# Mutating a minibinder against a Caenorhabditis MSP domain-containing protein

Target, an MSP domain-containing protein from Caenorhabditis: MLITSIKDLLNSQINCSSPHHDLVVYPKWIVFYSDVNYKKPCFVKFFIQNRDRFPVVYTIKSKQKLFKIMDSSCGILQPGEKKTFKLYLLAADDWPLGVNDYVHKHLKLAIENLRIPYNIKPENKLESQTIAKNIWKRSITEWPMERMYTKISVMLEKCE

Starting binder: MKEELDILAKYKNLSEKQKAKIEKLFKAYFKRHPEELTLEGMFKLYKRYMDNREILKEFYGIDL

Predicted structure:
């Protein structure tokens, strides 16, 4: 039976498992530059790609409070699917620390993927996000070791 | 391969408490996925955990 919505998901038994590959992340280093000492917000694009021949759910996590992703930080990638994101960097006035505390540091985000059954085919973006959030919440107890991890490396460069 | 030897060295250097924790987790994993209980499957799972120790500690508070 096809699962297209959160209602379908809640009425179904599903089993998740380990992907065969972690996600492609490109570029390997996301680099920000600023000619105004980071006084204005900016963004850099990156993409992720599901290398597996089965669907996965993904989630993107950040401990750094200077970054924002415009879209939802989780969703579903079909086999081979590529998705582009804008990684927003807030203006420095909104950062927890000063510019010199972040420039040239190895900043990181984490991304995870988890293999999901083929019959999960959301009809729209909202259902895709809602299903993904539910699966990630359940994964803590049901599939605690099945996820894969990918580091997203970020660097802020200093402009003179 | 040198990568596989490096992974084994990292496992050998873990404390007995850390090794026991990993063994418990791996046993539970392979109970859910018995078809992956092979030498290759065990190395892949261990490599995943060792390669991601930084992420696990930083983002999830898991310190092996």
């Amino acid at each position: 039976m096809l699962i297209t919505s959160i209602k379908d998901l809640l009425n179904s038994q599903i089993n998740c498992s380990s992907p065969h590959h972690d996600l492609v992340v490109y570029p390997k280093w996301i680099v920000f530059y600023s000619d105004v000492n980071y006084k204005k917000p900016c963004f850099v694009k990156f993409f992720i790609q599901n290398r597996d021949r089965f669907p996965v759910v993904y989630t993107i996590k950040s401990k750094q409070k200077l970054f924002k992703i415009m879209d939802s930080s989780c969703g579903i990638l079909q086999p081979g699917e590529k998705k582009t994101f804008k990684l927003y960097l807030l203006a420095a006035d909104d950062w927890p620390l000063g510019v010199n505390d972040y420039v040239h540091k190895h900043l990181k985000l984490a991304i995870e993927n988890l293999r999901i059954p083929y019959n999960i085919k959301p009809e729209n973006k909202l259902e895709s996000q809602t299903i993904a959030k539910n699966i990630w919440k359940r994964s803590i107890t049901e599939w605690p070791m099945e996820r894969m991890y990918t580091k997203i490396s970020v660097m802020l460069e200093k402009c003179e | 391969m040198k990568e596989e030897l490096d992974i084994l060295a990292k496992y050998k250097n873990l404390s007995e408490k850390q090794k026991a924790k990993i063994e418990k987790l791996f046993k539970a994993y392979f109970k859910r996925h018995p078809e992956e209980l092979t030498l290759e499957g065990m190395f892949k799972l261990y490599k995943r955990y060792m390669d991601n120790r930084e992420i696990l500690k930083e983002f999830y508070g898991i310190d092996l």

All structures and binding changes described here were predicted by computation, and none was checked by measurement.

## Design 1: R48F

R48, in the binder's third helix, hydrogen-bonded to target S18 and the M145 backbone and lay against M148. When it became phenylalanine, predicted binding fell, and the starting design stayed in place. The variant could not be positioned reliably on the target. A phenyl ring cannot supply arginine's hydrogen bonds, which probably helped anchor the helix.

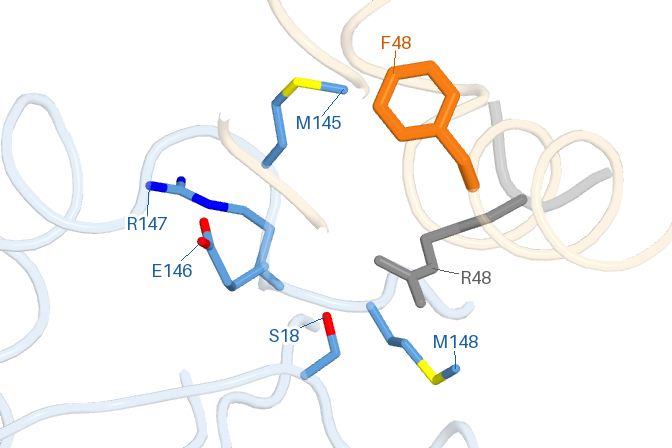
R48F, laid onto the earlier pose near target S18, M145 and M148, with the old side chain gray, the new one orange and target residues blue. In every panel, a dashed line is a polar contact in that particular model; the discussion ignores those that don't recur across predictions.

## Design 2: L37E

Binder L37 sat in a loop, without lasting contact with the target. With L37E, the binder was predicted to hold the target more firmly, and this became the best design so far. The glutamate made no lasting contact either, so the interface did not explain the gain. A charge may simply have suited this loop better.

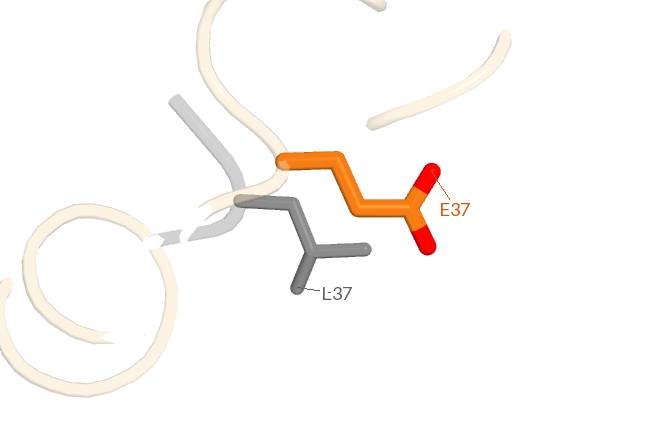
L37E, with no target residue near enough to draw.

## Design 3: L56Y

L56, in the binder's third helix, only grazed target R147. The calculations placed L56Y far above the best design so far, and it was carried forward. The tyrosine lay against target I140, P144 and R147 and hydrogen-bonded to the S139 and I140 backbone, while binder N52 and Y60 gained contacts nearby. The longer ring apparently filled unused space and brought its hydroxyl within reach of the main chain.

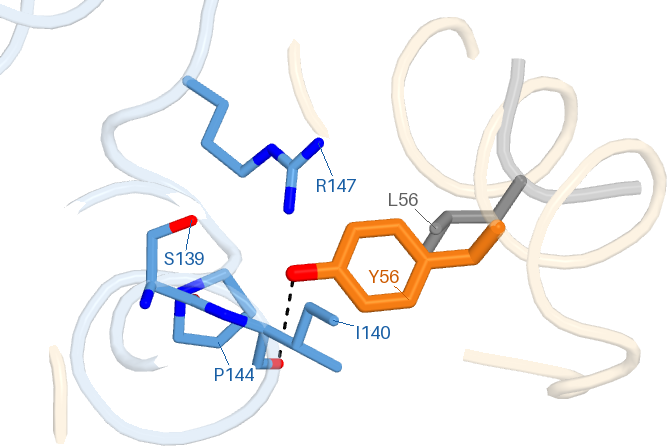
L56Y with target S139, I140, P144 and R147.

## Design 4: F59K

Binder F59 rested on target K61, S62, K63 and A110. Predicted affinity dropped sharply for F59K, which was discarded. The lysine merely brushed K63 and A110, and binder N52 and Y56 lost hydrogen bonds to the target backbone. A broad ring probably suited the hydrocarbon stems of the target's lysines, whereas another positive charge would repel their tips.

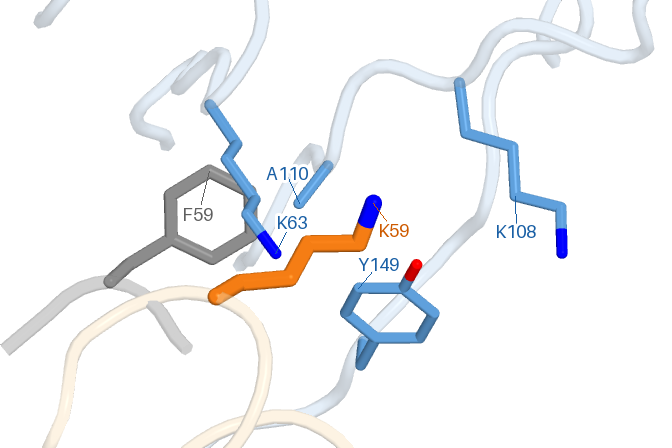
F59K with target K63, K108, A110 and Y149, the old binder laid onto the new pose.

## Design 5: I55Q

I55, in the binder's third helix, leaned on target Y149. When glutamine replaced it, predicted binding went down, so isoleucine stayed. Q55 still met Y149, but binder N52 and Y56 lost hydrogen bonds to the target backbone. The longer polar side chain may have shifted the helix.

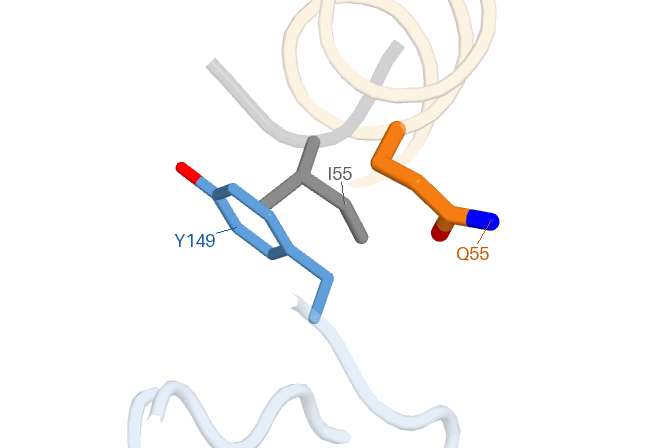
I55Q with target Y149, the old binder laid onto the new pose.

## Design 6: E58P

Binder E58 touched target K63 and hydrogen-bonded to it through its own backbone. With E58P, the binder was expected to hold the target much less firmly, and the mutation was dropped. No dependable bound arrangement emerged. Proline lacks a backbone NH and probably distorted this end of the third helix.

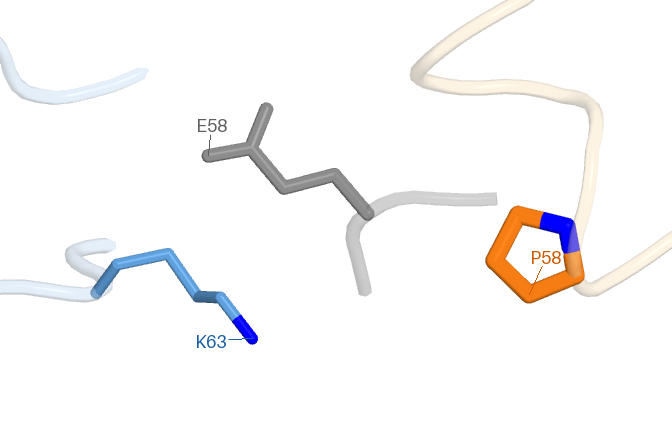
E58P, laid onto the earlier pose beside target K63.

## Design 7: K12Y/Q18R

Binder K12 and Q18, in the first and second helices, had no persistent target partners. Modelling put K12Y/Q18R above the best design so far, and both mutations were kept. Neither new residue engaged the target, although binder E54 gained a hydrogen bond to target Y149. The effect was presumably indirect and could not be assigned to either mutation.

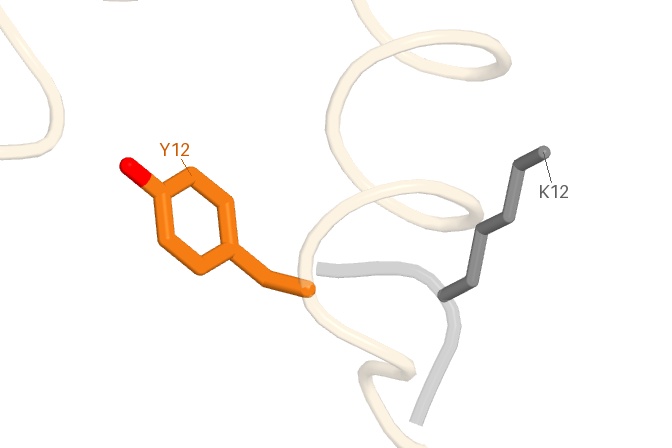
K12Y, the old binder laid onto the new pose, with no target residue near enough to draw.

## Design 8: N52F

N52, in the binder's third helix, lay against target R147 and hydrogen-bonded to the P144 and R147 backbone. Computed affinity fell steeply for N52F, which was set aside. The ring touched target M145 and R147 but could not form those bonds. Covering backbone polar groups without giving them a partner was probably costly.

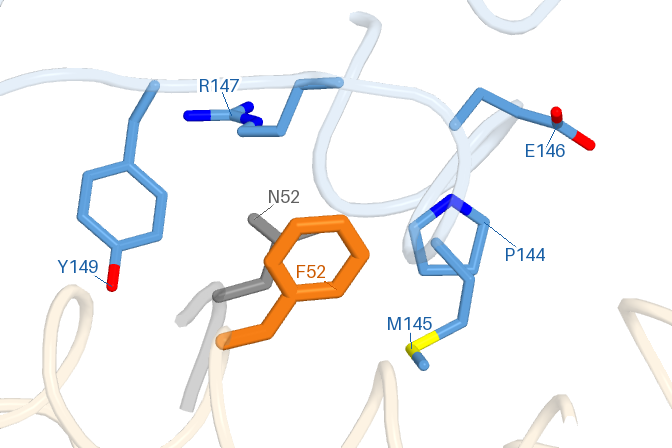
N52F with target P144, M145, R147 and Y149.

## Design 9: Y29L/N52T

Y29, in the binder's second helix, lay against target M145 and E146, while binder N52 bonded to the P144 and R147 backbone. When Y29L/N52T was made, predicted binding fell a long way, and neither mutation was retained. Leucine kept the tyrosine's partners, but threonine only skimmed P144, M145 and R147. Lost backbone bonds were a plausible cause, as with N52F, though Y29L may have contributed.

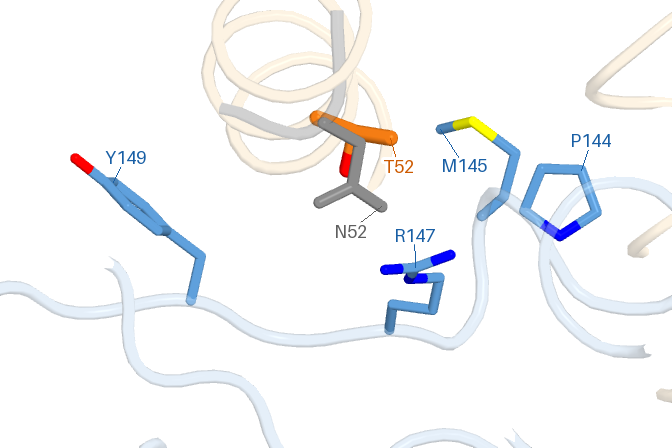
N52T with target P144, M145, R147 and Y149.

## Design 10: E54Y

Binder E54 formed a salt bridge with target K108 and both touched and hydrogen-bonded to Y149. With E54Y, the binder was predicted to hold the target about as firmly, so the best design so far stood. The tyrosine kept contact with Y149, but neither it nor binder E58 bridged to K108. Either those salt bridges contributed little or the ring made up for them.

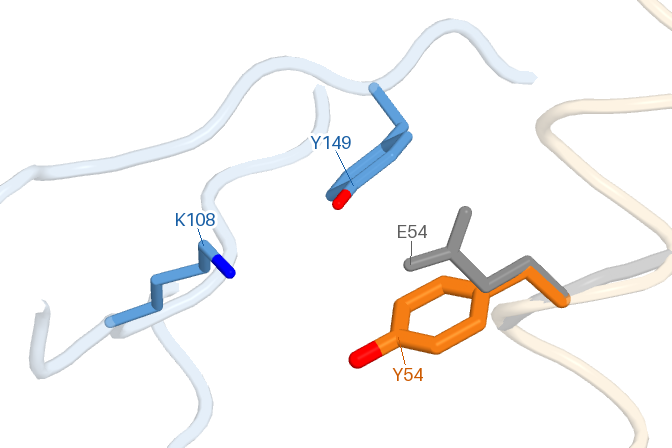
E54Y with target K108 and Y149.

## Design 11: F26H/L45V

Binder F26, in the second helix, lightly touched target M145, and L45, in the third, pressed against it. The prediction placed F26H/L45V below the best design so far, and the pair was dropped. Valine still reached M145, but histidine did not reliably do so. Together, a more polar and a smaller residue may have weakened the hydrophobic surroundings of the methionine.

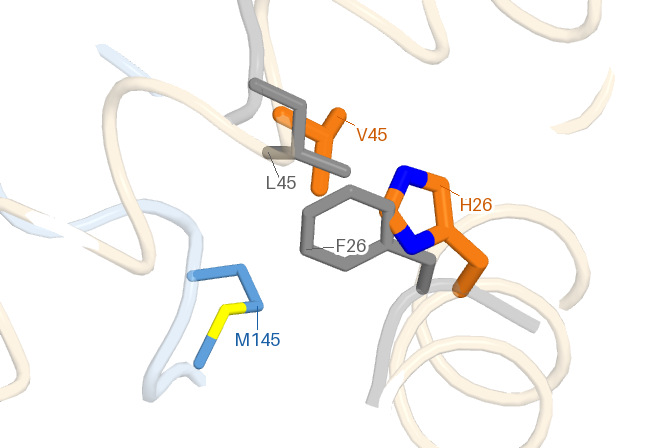
F26H/L45V with target M145.

## Design 12: L45Y/E54S

Binder L45 met target M145, and binder E54 engaged target K108 and Y149. Predicted affinity was far lower for L45Y/E54S, which was not kept. Serine lost the glutamate's contacts. Tyrosine still touched M145, but binder Y29 lost its contact with that residue and R48 its bond to the M145 backbone. Crowding around the methionine was plausible, although the two mutations were not separated.

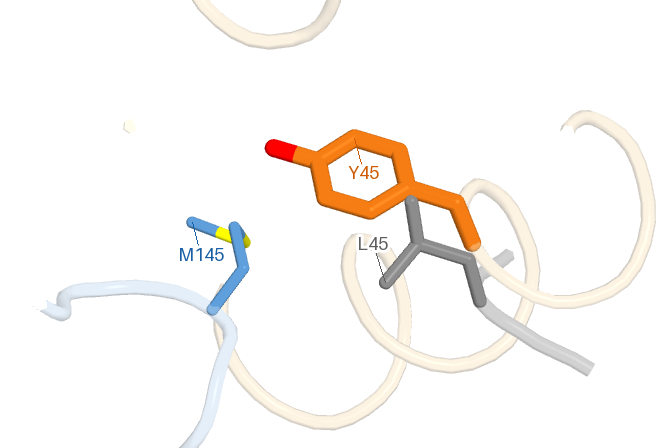
L45Y with target M145.

## Design 13: Y29Q

Binder Y29 lay across target M145 and E146. When it became glutamine, predicted binding declined steeply, so tyrosine remained. The model gave no trustworthy placement for this variant. A flexible amide was probably a poor substitute for the broad ring beside the methionine.

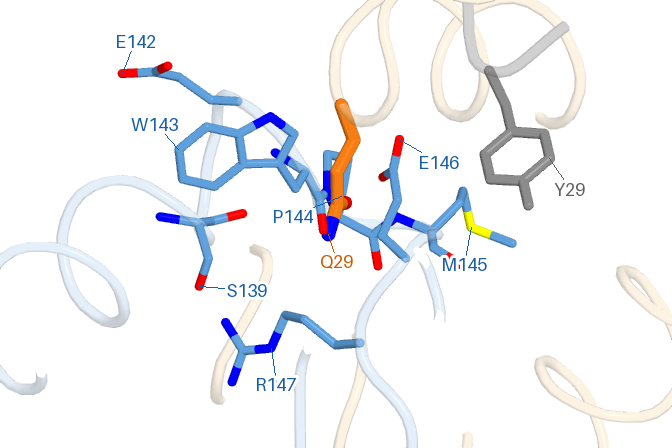
Y29Q, laid onto the earlier pose near target P144, M145, E146 and R147.

## Design 14: I55Q

Binder I55 still leaned on target Y149, now in a design carrying K12Y/Q18R. With I55Q, this binder was predicted to hold the target far less firmly, and the mutation was again discarded. Glutamine kept the Y149 contact, but binder E54 and E58 lost their salt bridges to target K108. Different contacts suffered than in design 5, suggesting that glutamine unsettled the helix more generally.

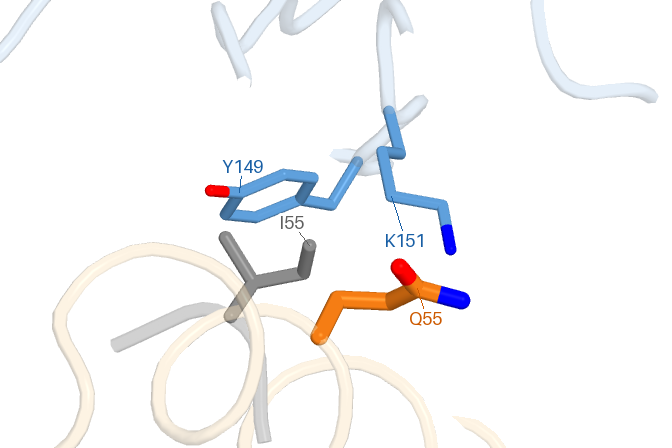
I55Q with target Y149 and K151, the old binder laid onto the new pose.

## Design 15: K44R/I55S

In the binder's third helix, K44 had no regular target partner and I55 touched target Y149. The calculations put K44R/I55S above the best design so far, and both were carried forward. R44 stayed clear of the target, while S55 kept the Y149 contact and hydrogen-bonded to target E112. Binder R32 gained bonds to target N15 and the C16 backbone. A short hydroxyl side chain may have fitted where glutamine did not, but serine was never tested alone.

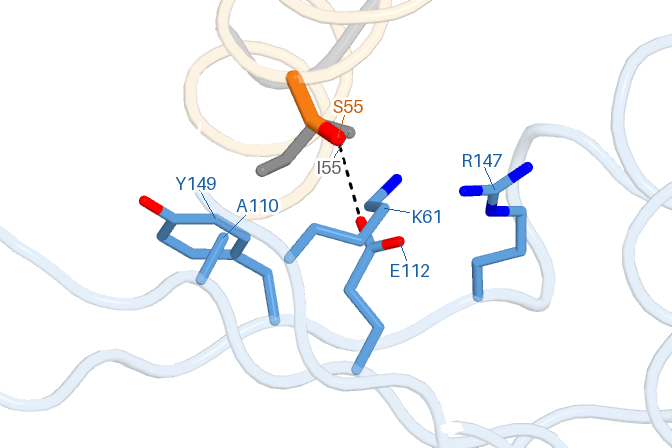
I55S with target K61, A110, E112, R147 and Y149.

## Design 16: E54R/Y60V

Binder E54 paired with target K108, while binder Y60 hydrogen-bonded to target K61 and R147 and lay against I140 and R147. Computed affinity dropped heavily for E54R/Y60V, which was abandoned. Neither replacement kept hold of the target. Arginine put a like charge near K108, and valine lacked tyrosine's reach and hydroxyl, so either could have been responsible.

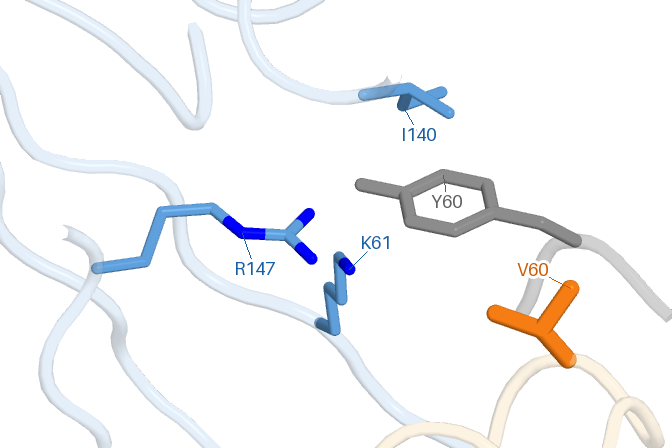
Y60V with target K61, I140 and R147.

## Design 17: Y56L

Binder Y56 bonded to the target backbone at S139 and I140 and nestled against I140, P144 and R147. When leucine was restored, predicted binding fell sharply, so tyrosine was retained. Leucine touched I140 and R147 but lost P144 and the hydrogen bonds. The reversal mirrored design 3, supporting the value of a hydroxyl-bearing ring here.

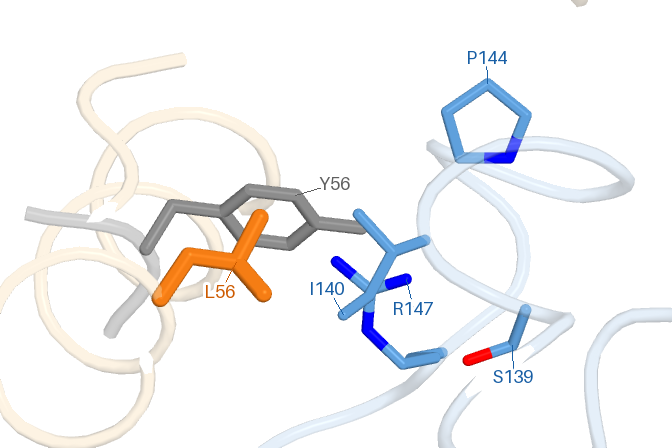
Y56L with target S139, I140, P144 and R147.

## Design 18: D51I

D51, in the binder's third helix, touched target Y149. With D51I, the binder was expected to hold the target less firmly, and aspartate stayed. Isoleucine also touched Y149, but the salt bridges from binder E54 and E58 to target K108 disappeared. Removing a negative charge may have reduced attraction to this lysine-rich surface.

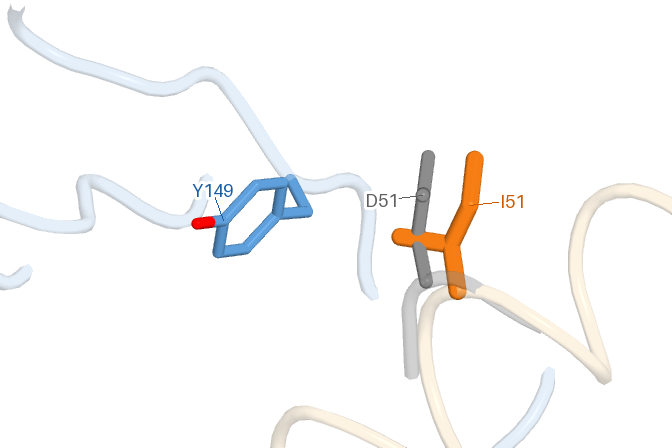
D51I with target Y149.

## Design 19: R48M

Binder R48 hydrogen-bonded to target S18 and the M145 backbone and lay along M145 and M148. Modelling placed R48M far below the best design so far, and it was dropped. As with R48F, the bound position was uncertain. Methionine offered a long, flexible chain without the charged, hydrogen-bonding tip, suggesting that hydrophobic contact alone was insufficient.

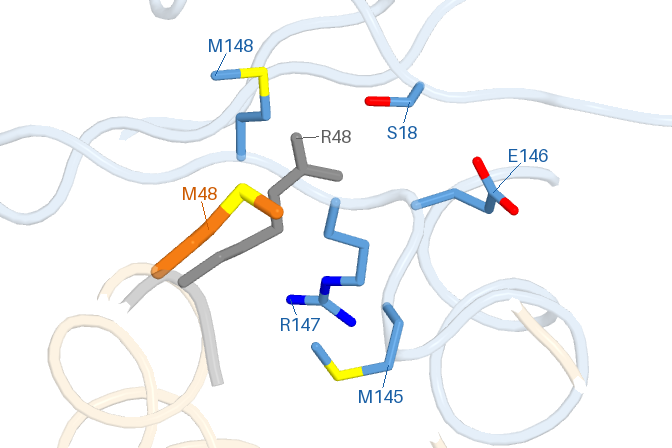
R48M, laid onto the earlier pose near target S18, M145 and M148.

## The final design and what the target wants

Design 15 was the best overall, carrying K12Y/Q18R/L37E/K44R/I55S/L56Y. It was predicted to bind far better than the start, with a confidently modelled interface.

Final binder: MKEELDILAKYYNLSEKRKAKIEKLFKAYFKRHPEEETLEGMFRLYKRYMDNRESYKEFYGIDL

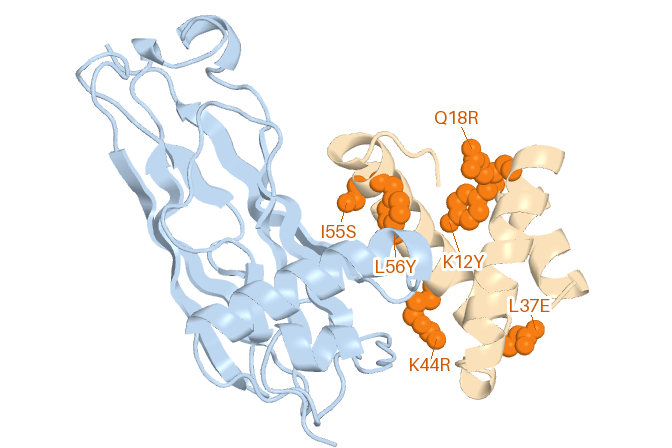
The final complex, with the target pale blue, the binder pale orange and side chains that differ from the start shown as orange spheres.

The predictions favored a binder that surrounded target M145 with hydrophobic and aromatic side chains (binder L25, Y29, L45 and Y49) and hydrogen-bonded to the nearby target backbone. Those bonds came from arginine at binder position 48, asparagine at 52 and tyrosine at 56, the last being the clearest single gain. Phenylalanine at 59 suited the target's K61–K63 stretch. Tyrosine at 60, serine at 55 and aspartate at 51 were also favored, though the first two were supported only by paired mutations. Position 54 accepted glutamate or tyrosine.

The predictions disfavored replacing the hydrogen-bonding residues at 48, 52 or 56 with hydrophobic ones, as well as glutamine at 29 or 55, proline at 58 and lysine at 59.